# Fitting a nanobody to a ribonuclease P protein

How does a binder grip a surface where positively charged lysine and arginine side chains sit among aromatic and aliphatic ones? Charged groups favor water or a polar partner, while nonpolar groups favor burial. This site, on the ribonuclease P protein component from Clostridia, presents both across its helices, strands and loops.

The target sequence is: MKNTVPLKKNSEFLRLYKKGKFFAGKNIVLYVMKNDLGINRLGITVGKKFGKSVKRNRMKRLIRENYRLYEEFVKKGYDLVFVARNTEQMPDFKDVKKEMKFLMKKLDIFEQEKYEQEKQSCLEDG

The starting nanobody (VHH) is: QVQLQESGGGLVQAGGSLRVSCAASGRITSSYPMAWFRQAPGKEREFLAAMTWSGRTHYGDSVRGRFTISRDYAKNSVDLQLDGLRPEDTAVYYCAADPAFYILFSPSDYSYWGQGTQVTVSS

The predicted pose of the binder on its target:
Amino acid sequence: MKNTVPLKKNSEFLRLYKKGKFFAGKNIVLYVMKNDLGINRLGITVGKKFGKSVKRNRMKRLIRENYRLYEEFVKKGYDLVFVARNTEQMPDFKDVKKEMKFLMKKLDIFEQEKYEQEKQSCLEDG
Amino acid sequence: QVQLQESGGGLVQAGGSLRVSCAASGRITSSYPMAWFRQAPGKEREFLAAMTWSGRTHYGDSVRGRFTISRDYAKNSVDLQLDGLRPEDTAVYYCAADPAFYILFSPSDYSYWGQGTQVTVSS
Repeated sequence: MKNTVPLKKNSEFLRLYKKGKFFAGKNIVLYVMKNDLGINRLGITVGKKFGKSVKRNRMKRLIRENYRLYEEFVKKGYDLVFVARNTEQMPDFKDVKKEMKFLMKKLDIFEQEKYEQEKQSCLEDG
Repeated sequence: QVQLQESGGGLVQAGGSLRVSCAASGRITSSYPMAWFRQAPGKEREFLAAMTWSGRTHYGDSVRGRFTISRDYAKNSVDLQLDGLRPEDTAVYYCAADPAFYILFSPSDYSYWGQGTQVTVSS
């Protein structure tokens, strides 16, 4: 990741849960808050009730890998925490991809026009 | 051992009000994240309201503007004020608790549950 570092301190997660703007999707809740750093900080929370460590680590990986695909199109200067919801079925890669873009758009931190332009340029070049 | 006990249910006329309370004992303090759910016959438990450890509140769409969640530190309870009651609000009302620091929406997210209190709204 070029423009994002890990959100590591427990106090930083708690600040987002307490004061951050959020939106709940089917499988994921996204919290966001502006920072003064000029870069993004990414946290991923998967609670113990989601499953055992293999299942939780898979969910963290799905979120992290999809964030890498979108990072260029995420507005800079935000702390973000993605929280996995406990649902009946674990989402697959495409489910997480769609939902993460939806959540970022809902919270006004996704540069949709830039994303559309980049996709169009790739198709024309190929 | 953790125990949640609901109280305050009963029979009320449409348009009336009730206050249901969830008293916590054991390791659960009133500062634990707590939520209210309800279950009408033949339906799944429905999220109504939650209060986080920091006092942040959140309401389900069906009850927004009519129900109010609050914490009573003296009684170690989290209460739900039910205003503008309608016959479709008839259900068993359950409180739930979990030590998580973020908002939880699903019944399966909560570690601790009370036994419920019946609210019946007559027309």

All structures and effects here come from a prediction model, and none is measured. Each step alters the template, meaning the best design so far. Residues are numbered sequentially along each chain, without an antibody numbering scheme.

## 1. S106Y

Ser106, in the binder's CDR3 loop, hydrogen-bonds to target Arg85. With tyrosine there, the design is predicted to bind worse, so serine stays. The variant cannot be placed reliably on the target, and poor accommodation of the large ring is only a guess.

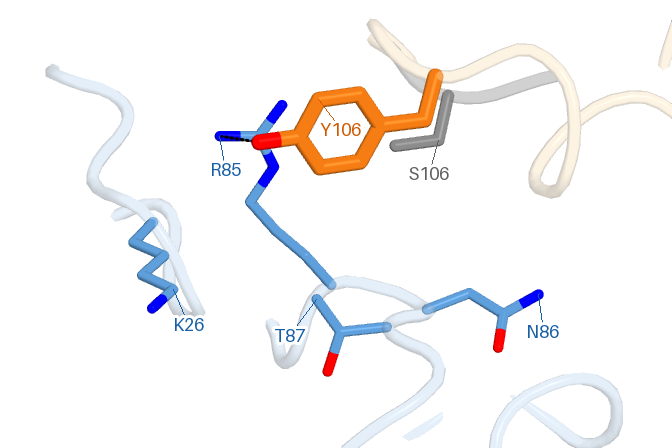
S106Y is shown with the old side chain gray, the new one orange, and target Lys26, Arg85, Asn86 and Thr87 blue. Each close-up shows one of several predicted models, with close polar atoms joined by dashes; the description keeps to bonds found in a majority of the models.

## 2. S108V

Ser108 of CDR3 makes a backbone hydrogen bond with target Asn86. Predicted affinity increases with valine, and S108V enters the template. Val108 rests against Asn86, while binder His58 eases away from target Phe22. The added packing may outweigh the contacts given up.

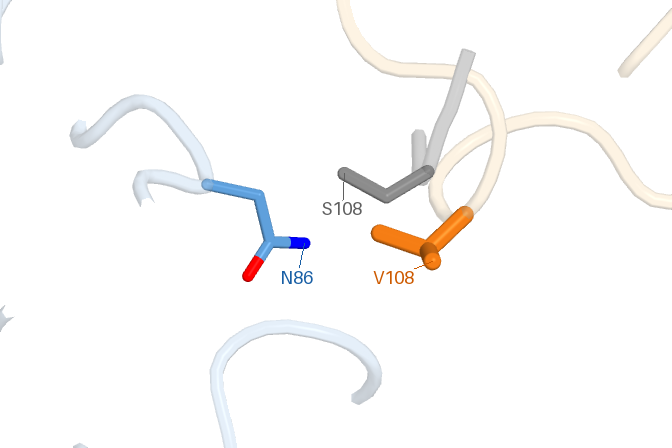
S108V is shown beside target Asn86.

## 3. I103Q

Ile103 of CDR3 lies against target Phe22 and forms a backbone hydrogen bond with Tyr31. Glutamine is predicted to impair binding severely and is not kept. No dependable pose emerges, but a polar amide is probably a poor replacement for hydrocarbon beside an aromatic ring.

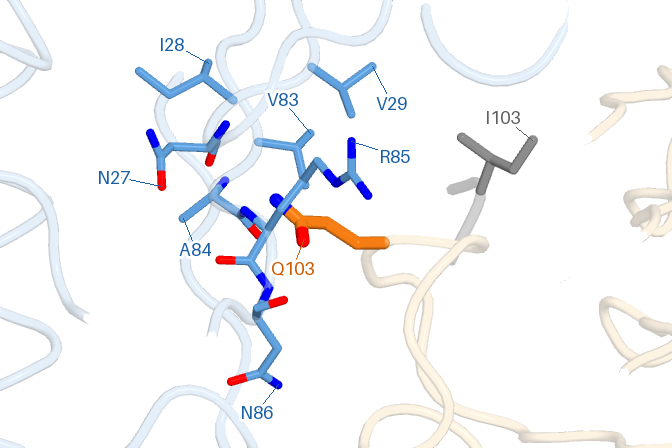
I103Q is laid onto the template's pose, near target Val29, Val83, Arg85 and Asn86.

## 4. R56L and S106T

Arg56, in CDR2, hydrogen-bonds to the backbone of target Tyr17 and Gly20 and leans on Lys18 and Phe22. Binder Ser106 now only grazes target Asn86. Predicted affinity is lower for the pair, and the template stands.

Leu56 retains only the Phe22 contact, while Thr106 behaves much like serine. The lost hydrogen bonds are the likelier cause, although this step does not separate the substitutions.

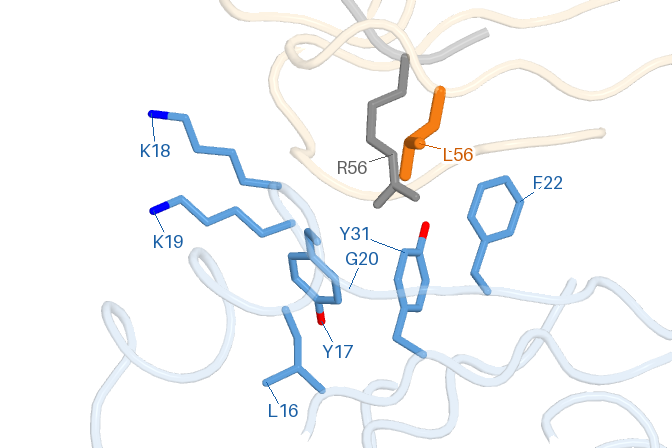
R56L is shown among target residues including Tyr17, Lys18, Gly20 and Phe22.

## 5. H58Y and F101R

His58 of CDR2 scarcely reaches target Phe22, and Phe101 of CDR3 sits against target Leu14 and Tyr17. The double variant is predicted to bind better, so both substitutions are carried forward.

Tyr58 covers target Phe22 and Ala24, while Arg101 keeps the Leu14 contact. Broader coverage of the strand could explain the gain, but neither substitution can be credited alone.

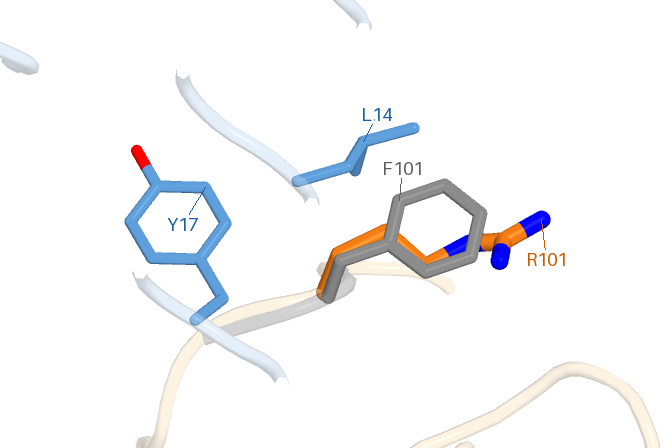
F101R is shown with target Leu14 and Tyr17.

## 6. Y58F and Y102L

Binder Tyr58 contacts target Phe22 and Ala24, while Tyr102 of CDR3 nestles among target Tyr17, Tyr31, Thr45 and Val83. Predicted affinity decreases sharply, and both tyrosines stay. The variant's placement is uncertain. Leucine may fill the space of Tyr102 poorly, though either substitution could contribute.

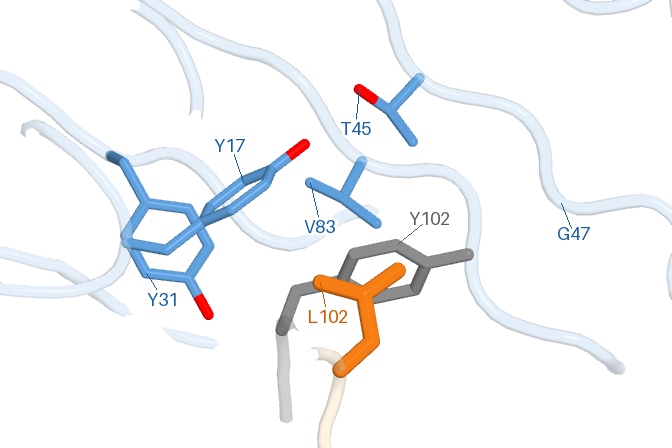
Y102L is laid onto the template's pose, with target Tyr17, Tyr31, Thr45 and Val83.

## 7. R101Y and Y102R

Binder Arg101 touches target Leu14, and Tyr102 occupies the same largely nonpolar cluster. Swapping the two is predicted to be very harmful, and the template is unchanged. There is no trustworthy pose to inspect, but burying a charge at position 102 would plausibly be costly.

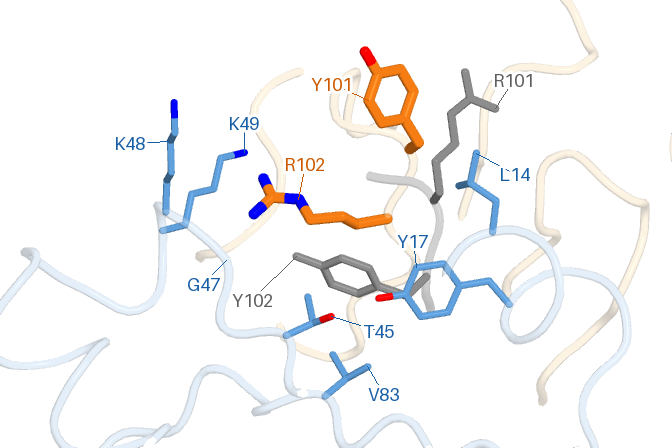
R101Y and Y102R are laid onto the template's pose, near target Leu14, Tyr17, Thr45 and Val83.

## 8. R56S and Y102M

Binder Arg56 holds the target backbone at Tyr17 and Gly20, and Tyr102 reaches from target Tyr17 to Thr45. With serine and methionine, the design is predicted to bind far worse and is set aside.

Ser56 makes no lasting contact. Met102 keeps target Tyr17, Tyr31 and Val83 but misses Thr45, and binder Asp109 loses a hydrogen bond to target Asn86. Losses in both loops may add up.

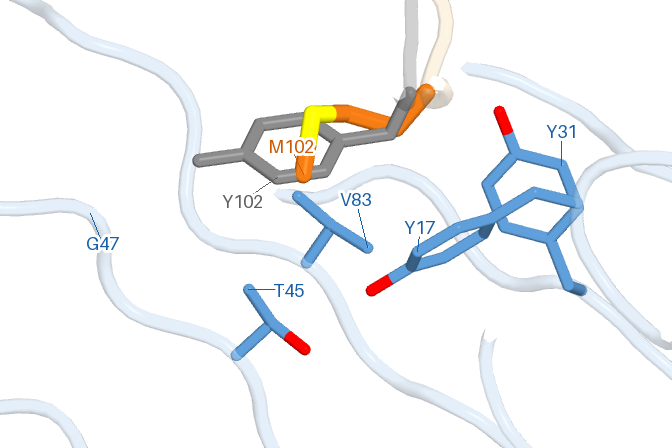
Y102M is shown with target Tyr17, Tyr31, Thr45 and Val83.

## 9. S111D

Ser111 of CDR3 hydrogen-bonds to target Lys49. Aspartate leaves predicted affinity about the same, so serine remains. Asp111 forms a salt bridge with Lys49, but the attraction may only repay the cost of drawing both charges away from water.

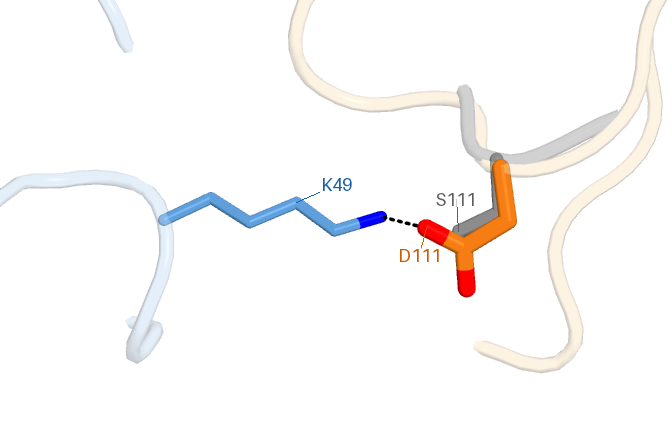
S111D is shown beside target Lys49.

## 10. P33L and F105V

Pro33, in CDR1, has no stable contact with the target, whereas Phe105 of CDR3 lies across target Ala24, Val29 and Arg85. Predicted affinity is much lower, and the pair is dropped.

Leu33 gains no steady contact, Val105 reaches only Arg85, and binder Asp109 loses its bond to target Asn86. Uncovering Ala24 and Val29 is a plausible cause.

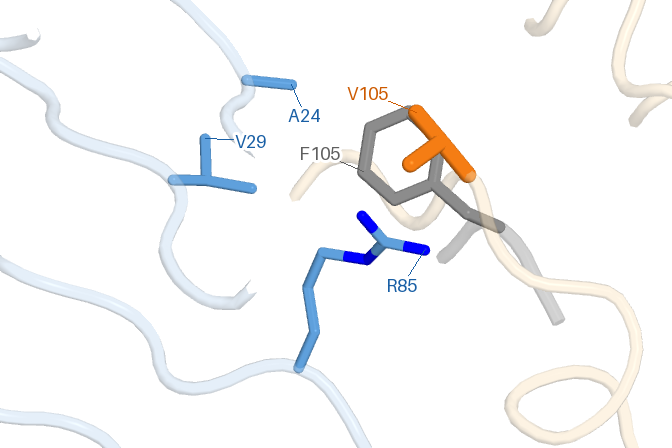
F105V is shown with target Ala24, Val29 and Arg85.

## 11. P33L

Binder Pro33, which has no regular target partner, now changes alone. The substitution is predicted to improve binding and joins the template.

Leu33 still makes no steady target contact, and binder Ile103 loses its backbone bond to target Tyr31, so the contacts do not explain the gain. The result does point to F105V as the source of the loss in step 10.

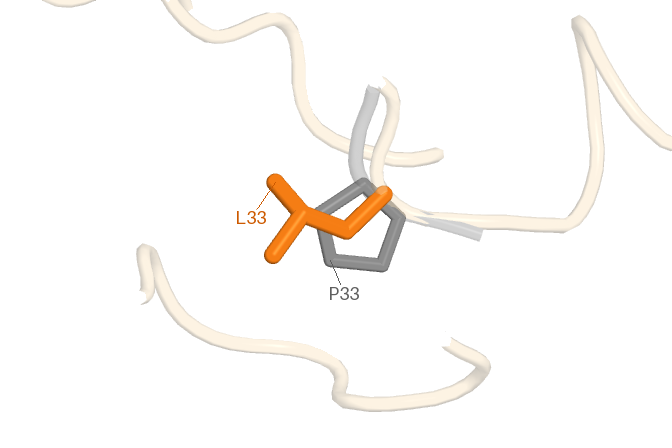
P33L is shown with no target residue close enough to draw.

## 12. F105Q

Binder Phe105 covers target Ala24, Val29 and Arg85. With glutamine, predicted affinity decreases steeply, so phenylalanine stays.

Gln105 touches and hydrogen-bonds to Arg85 but leaves the two nonpolar residues. Binder Ile103 regains its bond to target Tyr31 and Val108 its contact with target Asn86, while binder Asp109 loses bonds to target Lys49 and Asn86. The gains apparently cannot replace the ring's packing.

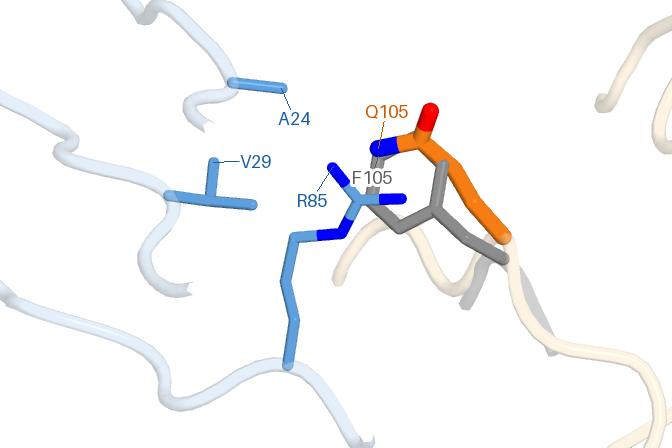
F105Q is shown near target Ala24, Val29 and Arg85.

## 13. S111T

Binder Ser111, hydrogen-bonded to target Lys49, becomes threonine. The substitution is predicted to be harmless but no help, and is not adopted. Thr111 makes the same bond, and its extra methyl seems to matter little.

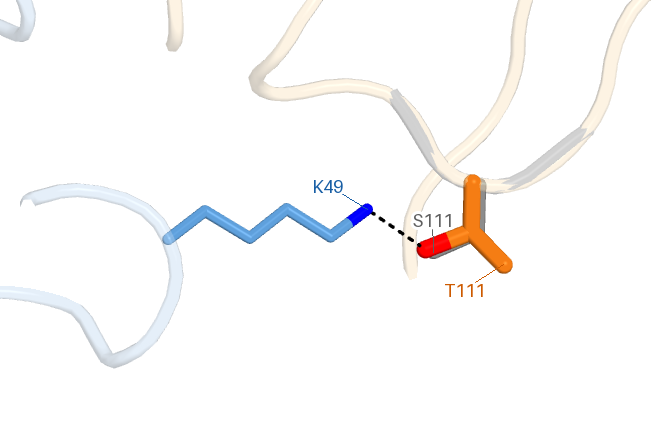
S111T is shown with target Lys49.

## 14. F105H

Histidine replaces binder Phe105 over target Ala24, Val29 and Arg85. This design is predicted to bind much worse, and the template holds.

His105 contacts only Arg85, adding a hydrogen bond to it. Binder Ile103 recovers its bond to target Tyr31 but slips off Phe22. A smaller, more polar ring appears insufficient for this patch.

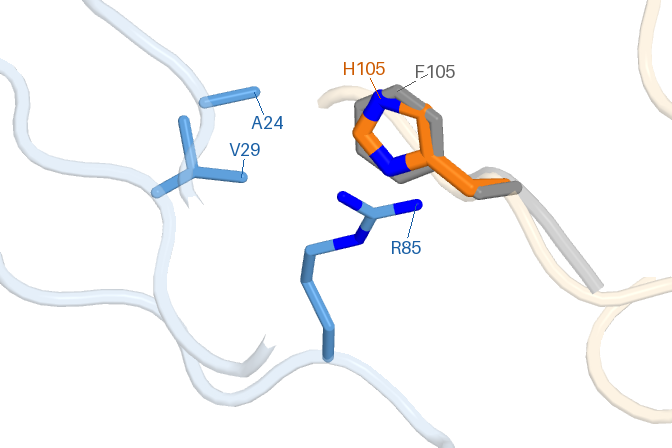
F105H is shown alongside target Ala24, Val29 and Arg85.

## 15. R56W

Binder Arg56 bonds to the backbone of target Tyr17 and Gly20, and now rests on Lys19 and Phe22. Tryptophan is predicted to impair binding greatly and is discarded.

Trp56 trades these contacts for a hydrogen bond to the backbone of target Lys18, and binder Ile103 regains its bond to target Tyr31. A rigid indole probably cannot match arginine's reach and multiple hydrogen-bond donors.

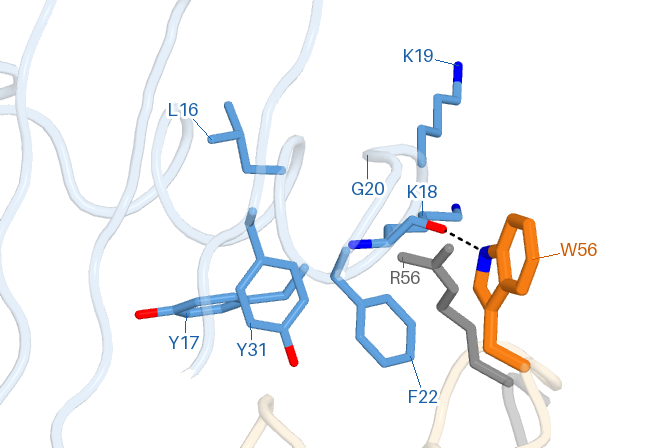
R56W is shown with target Tyr17, Lys18, Lys19, Gly20 and Phe22.

## 16. Y58F

Binder Tyr58 lies on target Phe22 and Ala24. Predicted affinity is essentially unchanged without its hydroxyl, and tyrosine is retained. Phe58 keeps both contacts, suggesting that the ring does the work and that Y102L drives the loss in step 6.

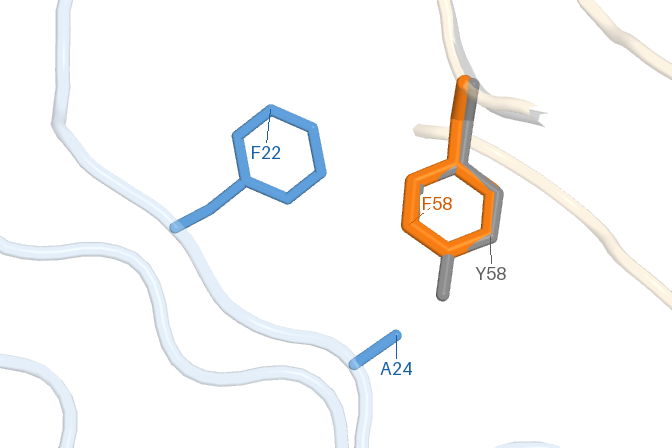
Y58F is shown with target Phe22 and Ala24.

## 17. S111E

Glutamate replaces binder Ser111, a hydrogen-bond partner of target Lys49. The design is predicted to bind about equally well, so serine stays. Glu111 only brushes Lys49, which suggests that this position's contact contributes little.

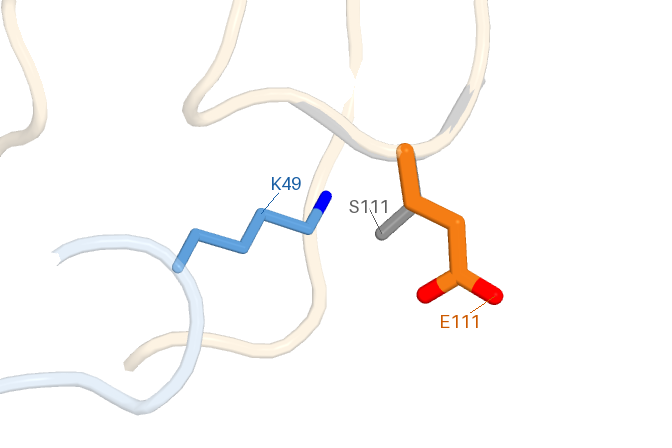
S111E is shown near target Lys49.

## 18. F105E and S106D

Binder Phe105 spans target Ala24, Val29 and Arg85, while Ser106 skims target Asn86. Predicted affinity is far lower with the two acids, and neither is kept.

Glu105 lies against Arg85 and forms a salt bridge with it, but abandons Ala24 and Val29. Asp106 remains peripheral. Binder Ile103 regains its bond to target Tyr31, and framework Glu44 is no longer near the like charge of target Glu88. Lost nonpolar packing probably outweighs these benefits, though Asp106 may contribute.

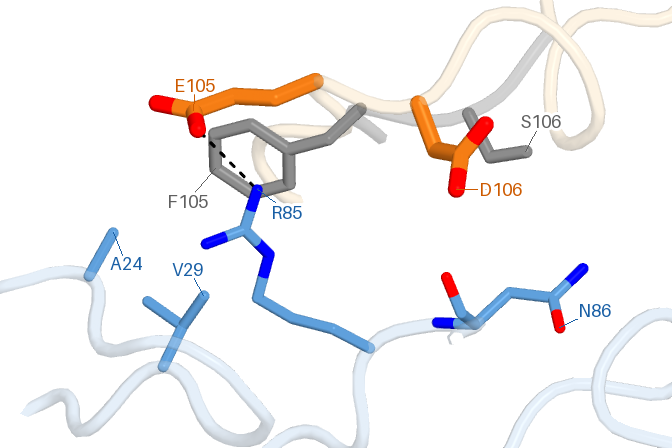
F105E and S106D are shown with target Ala24, Val29, Arg85 and Asn86.

## What this target wants

The best design carries P33L, H58Y, F101R and S108V. It is predicted to bind far better than the start, with a confidently modelled interface.

Its sequence is: QVQLQESGGGLVQAGGSLRVSCAASGRITSSYLMAWFRQAPGKEREFLAAMTWSGRTYYGDSVRGRFTISRDYAKNSVDLQLDGLRPEDTAVYYCAADPARYILFSPVDYSYWGQGTQVTVSS

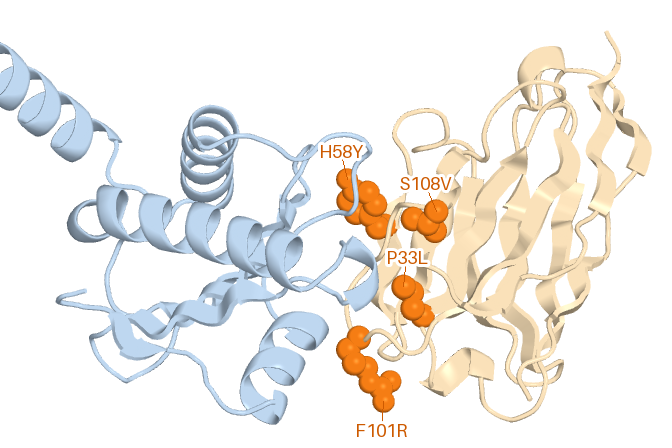
The final complex is shown with the target pale blue, the binder pale orange and the substituted side chains as orange spheres.

The predictions favor a large, mostly nonpolar core in CDR3. Binder Tyr102 fits among target Tyr17, Tyr31, Thr45 and Val83; Ile103 meets target Phe22; and Phe105 spans target Ala24, Val29 and Arg85. In CDR2, they favor Arg56 for bonding to the target backbone, and either tyrosine or phenylalanine at 58, although Tyr58 shows a gain only together with Arg101.

Binder Leu33 and Val108 are each predicted to be helpful, while position 111 accepts serine, threonine or either acid without clear benefit. The predictions argue against tyrosine at 106, against replacing Arg56, and above all against smaller or more polar side chains in the CDR3 core, even when they offer a hydrogen bond or salt bridge to this positively charged site.